Shaping an antibody against a TrmB family regulator

Our target is a TrmB family transcriptional regulator from unclassified Thermoplasmata, possibly just one domain of the protein.

Here is its sequence: MGALFKSEAKARIYLFLSVRGGALAYEIAKATCLHPSTIREALSEMCRDGQLERKKIANTGVKGAKRAGRSPYNYSAVPIRNIIKRHVEELESQFRAAIKGRKQSKE

And here is the starting antibody Fv, with its heavy-chain and light-chain variable domains: VH: EVQLLESGGGLVQPGGSLRLSCAASGFTFSDAYMAWVRQAPGKGLEWVSRIGHDSSYIHYADSVKGRFTISRDNSKNTLYLQMNSLRAEDTAVYYCAGDSGDEDSSGFPDFIDGLDHWGQGTLVTVSS VL: DIQMTQSPSSLSASVGDRVTITCRASQSISDDLAWYQQKPGKAPKLLIYKADDLHTGVPSRFSGSGSGTEFSLTISGLQPDDFATYYCQQSYSFPFTFGQGTKVEIK

This is the structural model for those sequences.
Amino acid sequence: MGALFKSEAKARIYLFLSVRGGALAYEIAKATCLHPSTIREALSEMCRDGQLERKKIANTGVKGAKRAGRSPYNYSAVPIRNIIKRHVEELESQFRAAIKGRKQSKE
Amino acid sequence: EVQLLESGGGLVQPGGSLRLSCAASGFTFSDAYMAWVRQAPGKGLEWVSRIGHDSSYIHYADSVKGRFTISRDNSKNTLYLQMNSLRAEDTAVYYCAGDSGDEDSSGFPDFIDGLDHWGQGTLVTVSS
Amino acid sequence: DIQMTQSPSSLSASVGDRVTITCRASQSISDDLAWYQQKPGKAPKLLIYKADDLHTGVPSRFSGSGSGTEFSLTISGLQPDDFATYYCQQSYSFPFTFGQGTKVEIK
Repeated sequence: MGALFKSEAKARIYLFLSVRGGALAYEIAKATCLHPSTIREALSEMCRDGQLERKKIANTGVKGAKRAGRSPYNYSAVPIRNIIKRHVEELESQFRAAIKGRKQSKE
Repeated sequence: EVQLLESGGGLVQPGGSLRLSCAASGFTFSDAYMAWVRQAPGKGLEWVSRIGHDSSYIHYADSVKGRFTISRDNSKNTLYLQMNSLRAEDTAVYYCAGDSGDEDSSGFPDFIDGLDHWGQGTLVTVSS
Repeated sequence: DIQMTQSPSSLSASVGDRVTITCRASQSISDDLAWYQQKPGKAPKLLIYKADDLHTGVPSRFSGSGSGTEFSLTISGLQPDDFATYYCQQSYSFPFTFGQGTKVEIK
């Protein structure tokens, strides 16, 4: 897990979302006991790295709705198979680049 | 009141170096993503670099990679841009900017993925 | 790099007009789009983030829409203060590219 995510915090977030099926950032922070600053940076980077997806949800509730303001995101885990596939493709690409470099240096 | 105050711009010869500084106040600097955005005279905006709150997650535009170094000192609420091997095409106004985040409707202080704080810019001119 | 193409490059409009500026991404950027307003000699000002969220203090005559590759900024009831250049910016993938800008001029 750490090798795929390069961080214990990201691994814990990913595992929680894999079990839960989706959550808001405050729920993730509460469940992982991580600081909000750690959570928001990790979620941002994990989405950019294709490890999570996010989708805006409506602010509305029946009663006791939160105040007007921007809609939160629901974060969900990208299937682990897709993450492993991407990681393998990256390693293969690095290997091909290294072989190409050796052929060029021998010429 | 939020303020970002850039300094360190000026006239420099090609191949020279400059260090830009940006003093921040009025928000929790140590929690913000910080960025440099530049604008050549009469041209549009160009993203240059961004840095995470703990100096992680550093990225550069290809045009400056290897020549520019973004850094921050959270104890001084200051963002830096070290610019080396300057070229004529680096001539621009350089803006310090940040995403300080804001509470969403669930009460979480999330990033807005937009630069909500900007300085007034500092001019860098690279000319013989 | 993700190319951001704004249209039109410039437009002339009268106070009270409804104007729409479009921004097209060369690939899907989900809702990771912001709109900025810039007046000559001034720093940019954030108007809209995450495609359709209005930034605090921005007048409600500004609205954003779109997702994926097509986005719009609409000004309903153009005011004298709105004559400026407008930029979109994606934050889906590094580098976080801007559109080339749209200048809104008084007719």

The site on the target has a helical part, including A25, Y26, A29 and the stretch from P36 to R48. It also takes in R54, K56 and Y73 on strands, and a loop bearing R70 and P72. Numbering runs sequentially along each chain, so it differs from the standard antibody schemes.

All the structures and binding effects we discuss come from computation, and none has been measured. Each step makes one or two swaps in the parent, the best design so far, and is judged against it.

We begin with heavy-chain S100G, in CDR-H3, where the serine makes a backbone hydrogen bond with the target's R40. The swap is predicted to be harmless. Glycine only grazes R40, so that bond seems dispensable, but with nothing to gain we keep the parent.

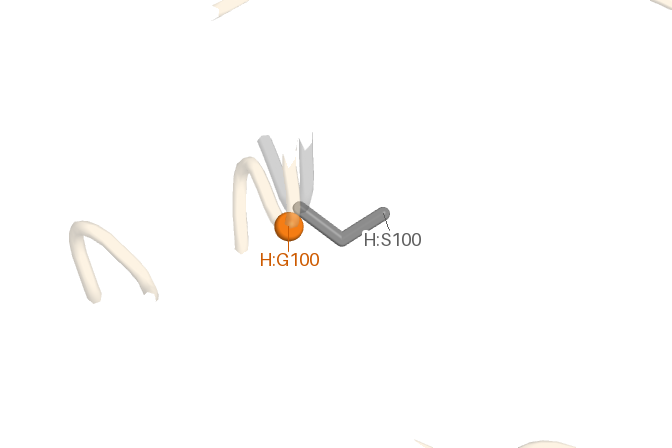
Heavy-chain S100G, with no target residue near enough to draw; in the close-ups, old side chains are gray, new ones orange and target residues blue. Only one of the repeated predictions is pictured each time, with dashes for its possible hydrogen bonds; some don't hold up in repeat predictions, and the text doesn't count them.

Next come heavy-chain G52T and Y57H, both in CDR-H2. The glycine brushes the target's E41, and the tyrosine lies against its K10, E41 and E45. Together they are predicted to impair binding. Histidine hydrogen-bonds to E45 but gives up the packing, threonine finds no steady partner, and heavy-chain Y33 and R50 lose their bonds to E45. Either swap could be unsettling this acidic patch.

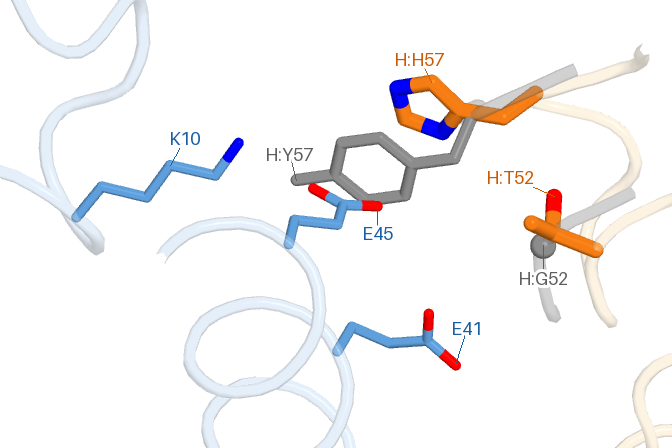
Heavy-chain Y57H and G52T, with target residues K10, E41 and E45.

Now take heavy-chain S105H, in CDR-H3. The serine hydrogen-bonds to the target's N59 and pairs backbone to backbone with its R70. Predicted affinity stays about level. Histidine keeps both bonds and spreads along the target loop from G69 to P72, so extra contact here need not be extra benefit.

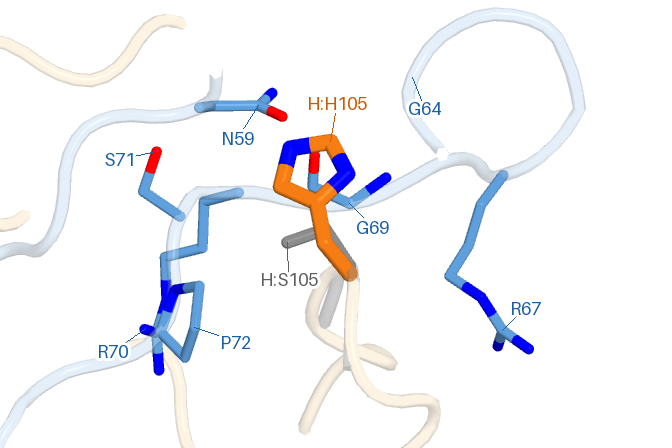
Heavy-chain S105H beside the target's N59 and loop residues including G69, R70, S71 and P72.

At the same position, heavy-chain S105N replaces that serine and its link to N59. Again, predicted binding hardly moves. Asparagine drops the N59 bond, rests on the target's G69 and keeps the backbone pairing with R70, which may matter more than the side chain does.

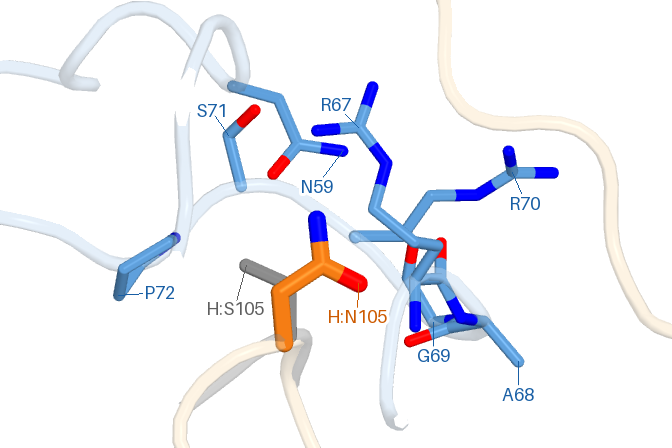
Heavy-chain S105N, with target residues including N59, G69 and R70.

The next step pairs heavy-chain D31N and Y57F. The aspartate, in CDR-H1, hydrogen-bonds to the target's S37 and R40, while the tyrosine covers K10, E41 and E45. This is predicted to destabilize the complex. The antibody shifts its pose, asparagine has no lasting contact, and phenylalanine packs only on E41. Heavy-chain Y33 and R50 let go of E45, and R50 ends up near the target's R40, where like charges may repel. We cannot separate the two swaps here.

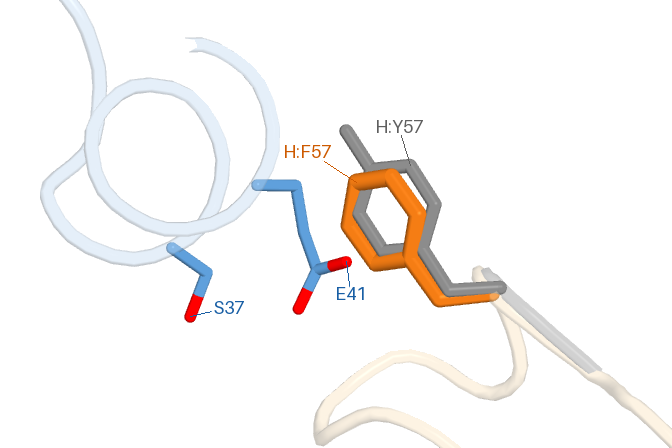
Heavy-chain Y57F with the target's S37 and E41, the old binder laid onto the new pose.

Back in CDR-H3, heavy-chain F111N replaces a ring that sits against the target's R40 and E41. Predicted affinity decreases. Asparagine still touches R40 and even hydrogen-bonds to it, but the E41 packing goes, as does that of heavy-chain P109 on the target's P36. A broad ring probably covers the carbon stems of these charged residues better than a small amide can.

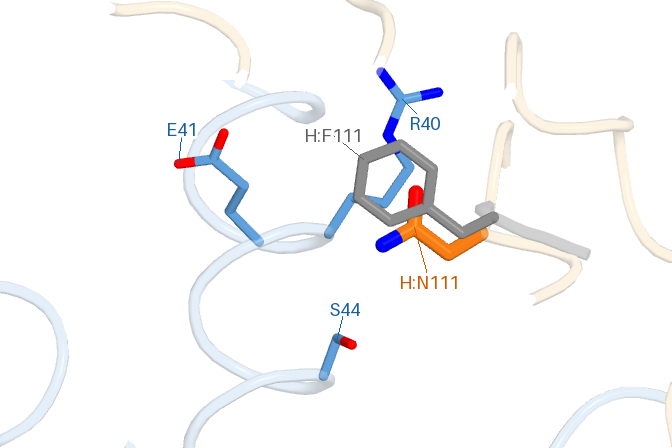
Heavy-chain F111N, with target residues R40, E41 and S44.

Nearby, heavy-chain F108I changes a residue nestled among the target's A25, Y26, P36, I39 and R40. The swap is predicted to be very harmful. No reliable pose emerges, so we have no new contacts to read. Isoleucine is hydrophobic too, which suggests that this pocket needs the reach and flat shape of the ring.

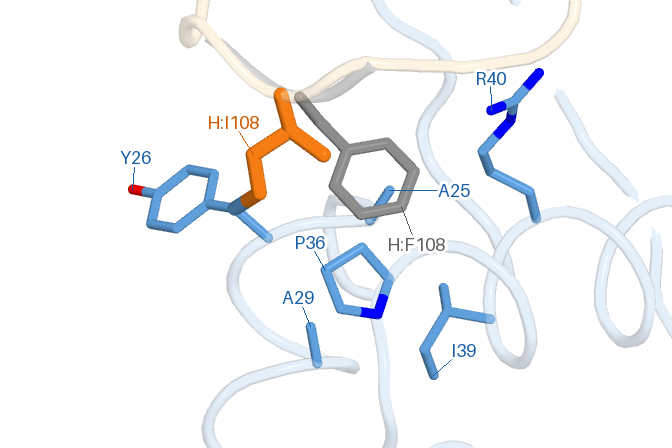
Heavy-chain F108I amid the target's A25, Y26, A29, P36, I39 and R40.

Now we combine heavy-chain D54L with light-chain D32F. The first aspartate, in CDR-H2, sits near the like-charged E41 of the target; the second, in CDR-L1, forms a salt bridge with its R54. The pair is predicted to improve binding, and it becomes the parent. Leucine has no steady contact, while phenylalanine packs on the target's C47, R48 and R54, and heavy-chain D113 gains a salt bridge to R48. Relief of repulsion and new packing could both contribute.

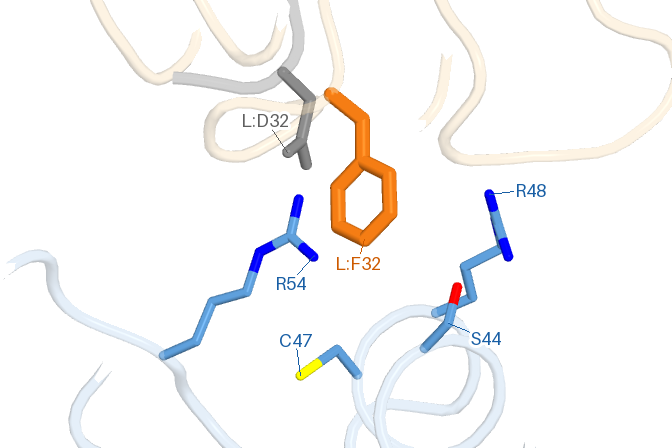
Light-chain D32F, with target residues S44, C47, R48 and R54.

From this parent we try heavy-chain F108Y with light-chain F32D. One ring fills the pocket around the target's Y26 and I39, and the other covers its C47, R48 and R54. Predicted affinity falls sharply. Tyrosine touches the same pocket residues, and aspartate regains its bridge to R54, but the D113 bridge to R48 disappears. Losing the light-chain ring may be costly, and a hydroxyl may suit the nonpolar pocket poorly, though neither is tested alone here.

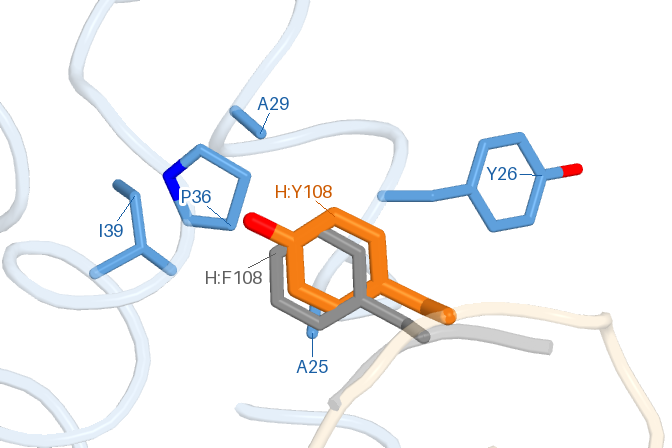
Heavy-chain F108Y among the target's A25, Y26, A29, P36 and I39.

Light-chain F32Q changes only the ring lying on the target's C47, R48 and R54. It is predicted to diminish binding. Glutamine scarcely reaches the arginines, and heavy-chain D113 again loses R48. This single swap shows the phenylalanine contributing in its own right, probably by giving the arginines a flat face to lie against.

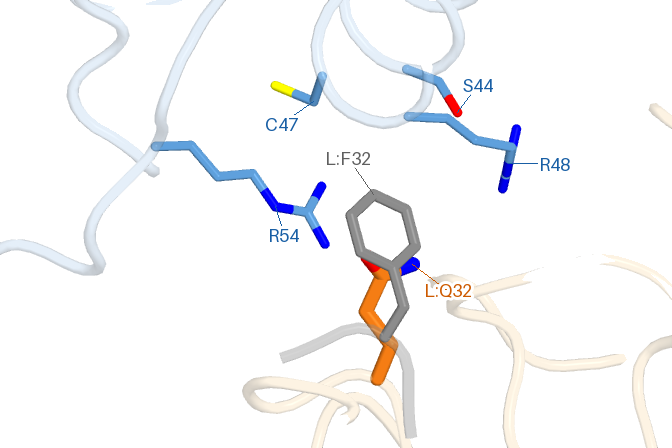
Light-chain F32Q beside the target's S44, C47, R48 and R54.

We move to the framework for light-chain Y49F, where the tyrosine rests against the target's R70. Removing the hydroxyl is predicted to stabilize the complex, and we carry this swap forward in the new parent. The ring still packs on R70. Elsewhere, heavy-chain F111 gains contact with the target's S44 and heavy-chain R50 loses its bridge to E45. These contacts offer no clear explanation for the gain.

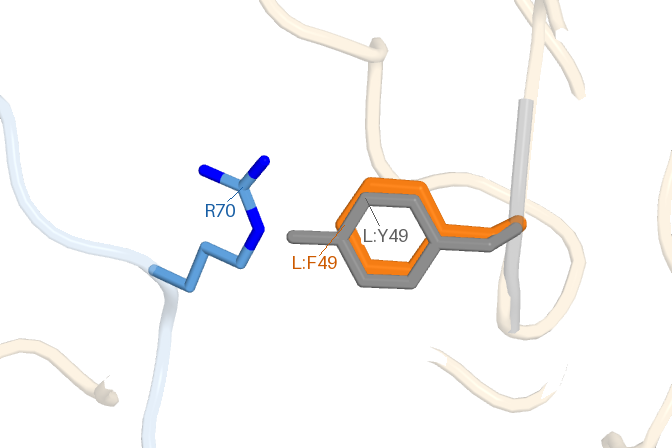
Light-chain Y49F next to the target's R70.

Then we pair heavy-chain P109Y with light-chain S91D. The proline packs on the target's P36, and the serine, in CDR-L3, has a backbone hydrogen bond with its R48. The combination is predicted to impair binding severely. Aspartate keeps that bond, but tyrosine lies against the target's R67, R70, S71 and P72, and heavy-chain F108 loses touch with A29 and P36. Proline's rigidity may help seat its neighbor, although the added charge could share the blame.

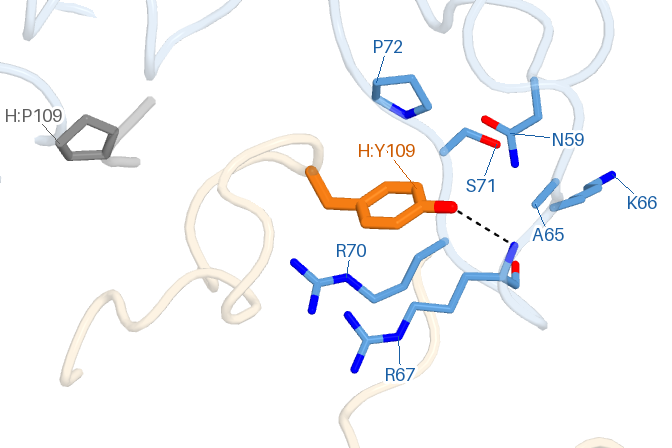
Heavy-chain P109Y with target residues including R67, R70, S71 and P72, the old binder laid onto the new pose.

Consider heavy-chain F108W with light-chain L54G. The phenylalanine occupies its pocket on the target, and the leucine, in CDR-L2, just skims the target's R70. Here we see a large drop in predicted affinity. Tryptophan meets the same residues and glycine brushes the target loop, while heavy-chain P109 and F111 lose their contacts with P36 and S44. The bigger ring may crowd the pocket, or glycine may loosen CDR-L2.

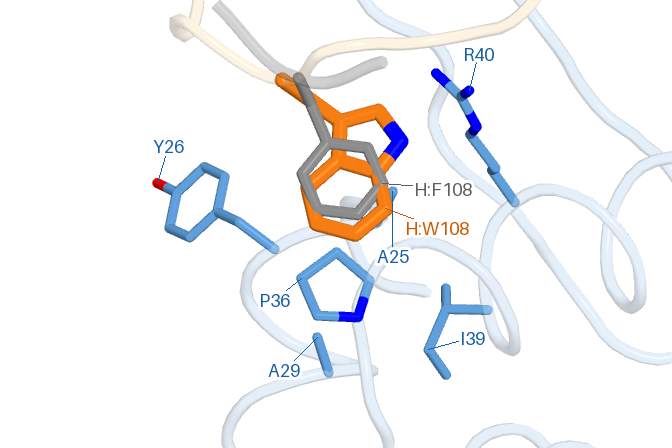
Heavy-chain F108W, with target residues A25, Y26, A29, P36, I39 and R40.

Light-chain F32G and F49R replace the ring on the target's C47, R48 and R54 and the ring on its R70. The pair is predicted to destabilize the complex badly. Glycine makes no steady contact, and the heavy-chain D113 bridge to R48 is lost. Arginine still packs on R70 but sets positive charge beside positive charge. Both are plausible causes.

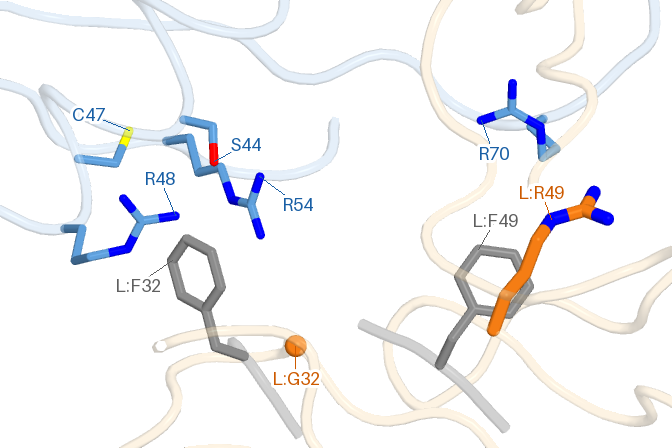
Light-chain F32G and F49R, with the target's S44, C47, R48, R54 and R70.

Now heavy-chain Y57F returns, this time with heavy-chain E103Q. In this parent the tyrosine packs on and hydrogen-bonds to the target's E45, and the glutamate only grazes its R70. The step is predicted to be harmless, and the parent stays. Phenylalanine packs on E41 and E45, and glutamine remains at the fringe. The hydroxyl looks optional, hinting that D31N caused the earlier loss, though the background was different.

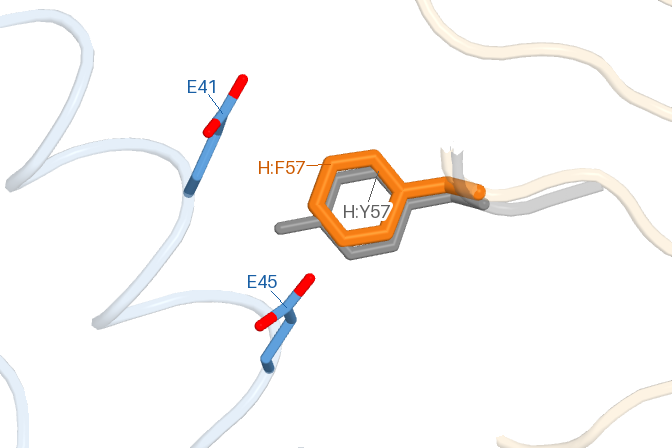
Heavy-chain Y57F beside the target's E41 and E45.

In CDR-H3, heavy-chain D104S and S106R replace residues that rest on the target's P72 and Y26, respectively. They are predicted to diminish binding greatly. No dependable pose is found, so we can only speculate: removing a negative charge and adding a bulky positive one may be a poor match for the region around the target's R70.

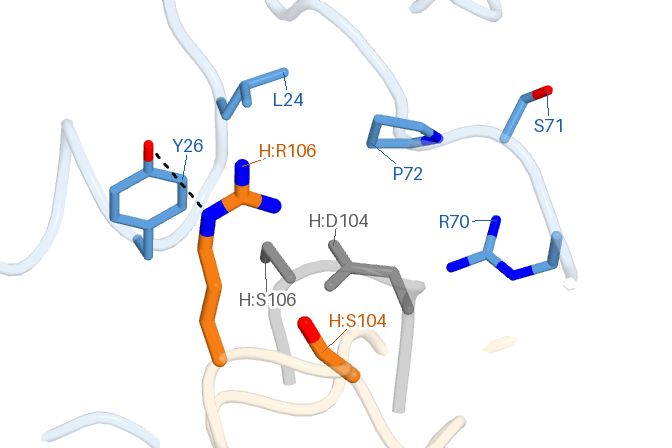
Heavy-chain S106R and D104S, with target residues L24, Y26, R70, S71 and P72.

Heavy-chain S105W revisits the serine that bonds to the target's N59, touches its G69 and pairs with the backbone of R70. Predicted affinity is essentially unchanged. Tryptophan lies on R67, S71 and P72 and, like histidine and asparagine, preserves the backbone pairing, which probably explains the tolerance.

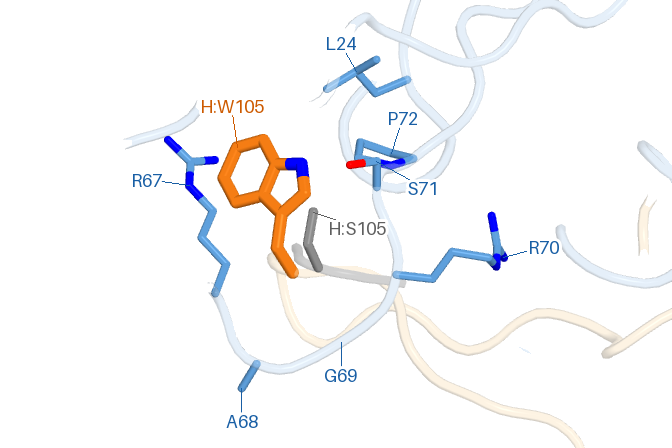
Heavy-chain S105W along the target loop from R67 to P72.

The best design overall therefore carries heavy-chain D54L with light-chain D32F and Y49F. Its modelled interface is confident, and it is predicted to bind far better than the starting antibody.

Here is its sequence: VH: EVQLLESGGGLVQPGGSLRLSCAASGFTFSDAYMAWVRQAPGKGLEWVSRIGHLSSYIHYADSVKGRFTISRDNSKNTLYLQMNSLRAEDTAVYYCAGDSGDEDSSGFPDFIDGLDHWGQGTLVTVSS VL: DIQMTQSPSSLSASVGDRVTITCRASQSISDFLAWYQQKPGKAPKLLIFKADDLHTGVPSRFSGSGSGTEFSLTISGLQPDDFATYYCQQSYSFPFTFGQGTKVEIK

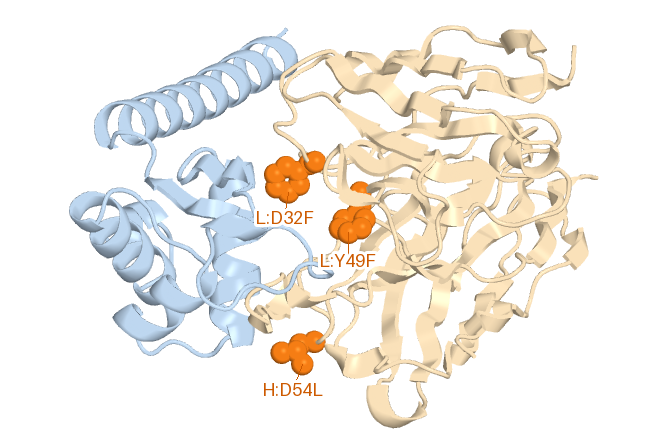
The whole final complex, with the target pale blue, the binder pale orange and side chains that differ from the start as orange spheres.

So what does this target want? The predictions favor well-placed phenylalanines: heavy-chain F108 in the pocket formed by the target's A25, Y26, A29, P36 and I39, heavy-chain F111 over R40, E41 and S44, light-chain F32 on C47, R48 and R54, and light-chain F49 against R70. Around those rings, the modelled interface answers positive charge with aspartates. Heavy-chain D113 meets R48 and R54, heavy-chain D102 meets R70, and light-chain D31, D52 and D53 serve R54 and K56. Heavy-chain position 105 accepts varied side chains with its backbone pairing intact, and heavy-chain position 100 tolerates glycine.

The predictions argue against isoleucine at heavy-chain 108 and against trading the rings at heavy-chain 111 or light-chain 32 for polar amides. With less certainty, since these swaps came in pairs, they also favor keeping heavy-chain P109, avoiding larger rings at heavy-chain 108, and keeping like charges away from the target's E41 and R70.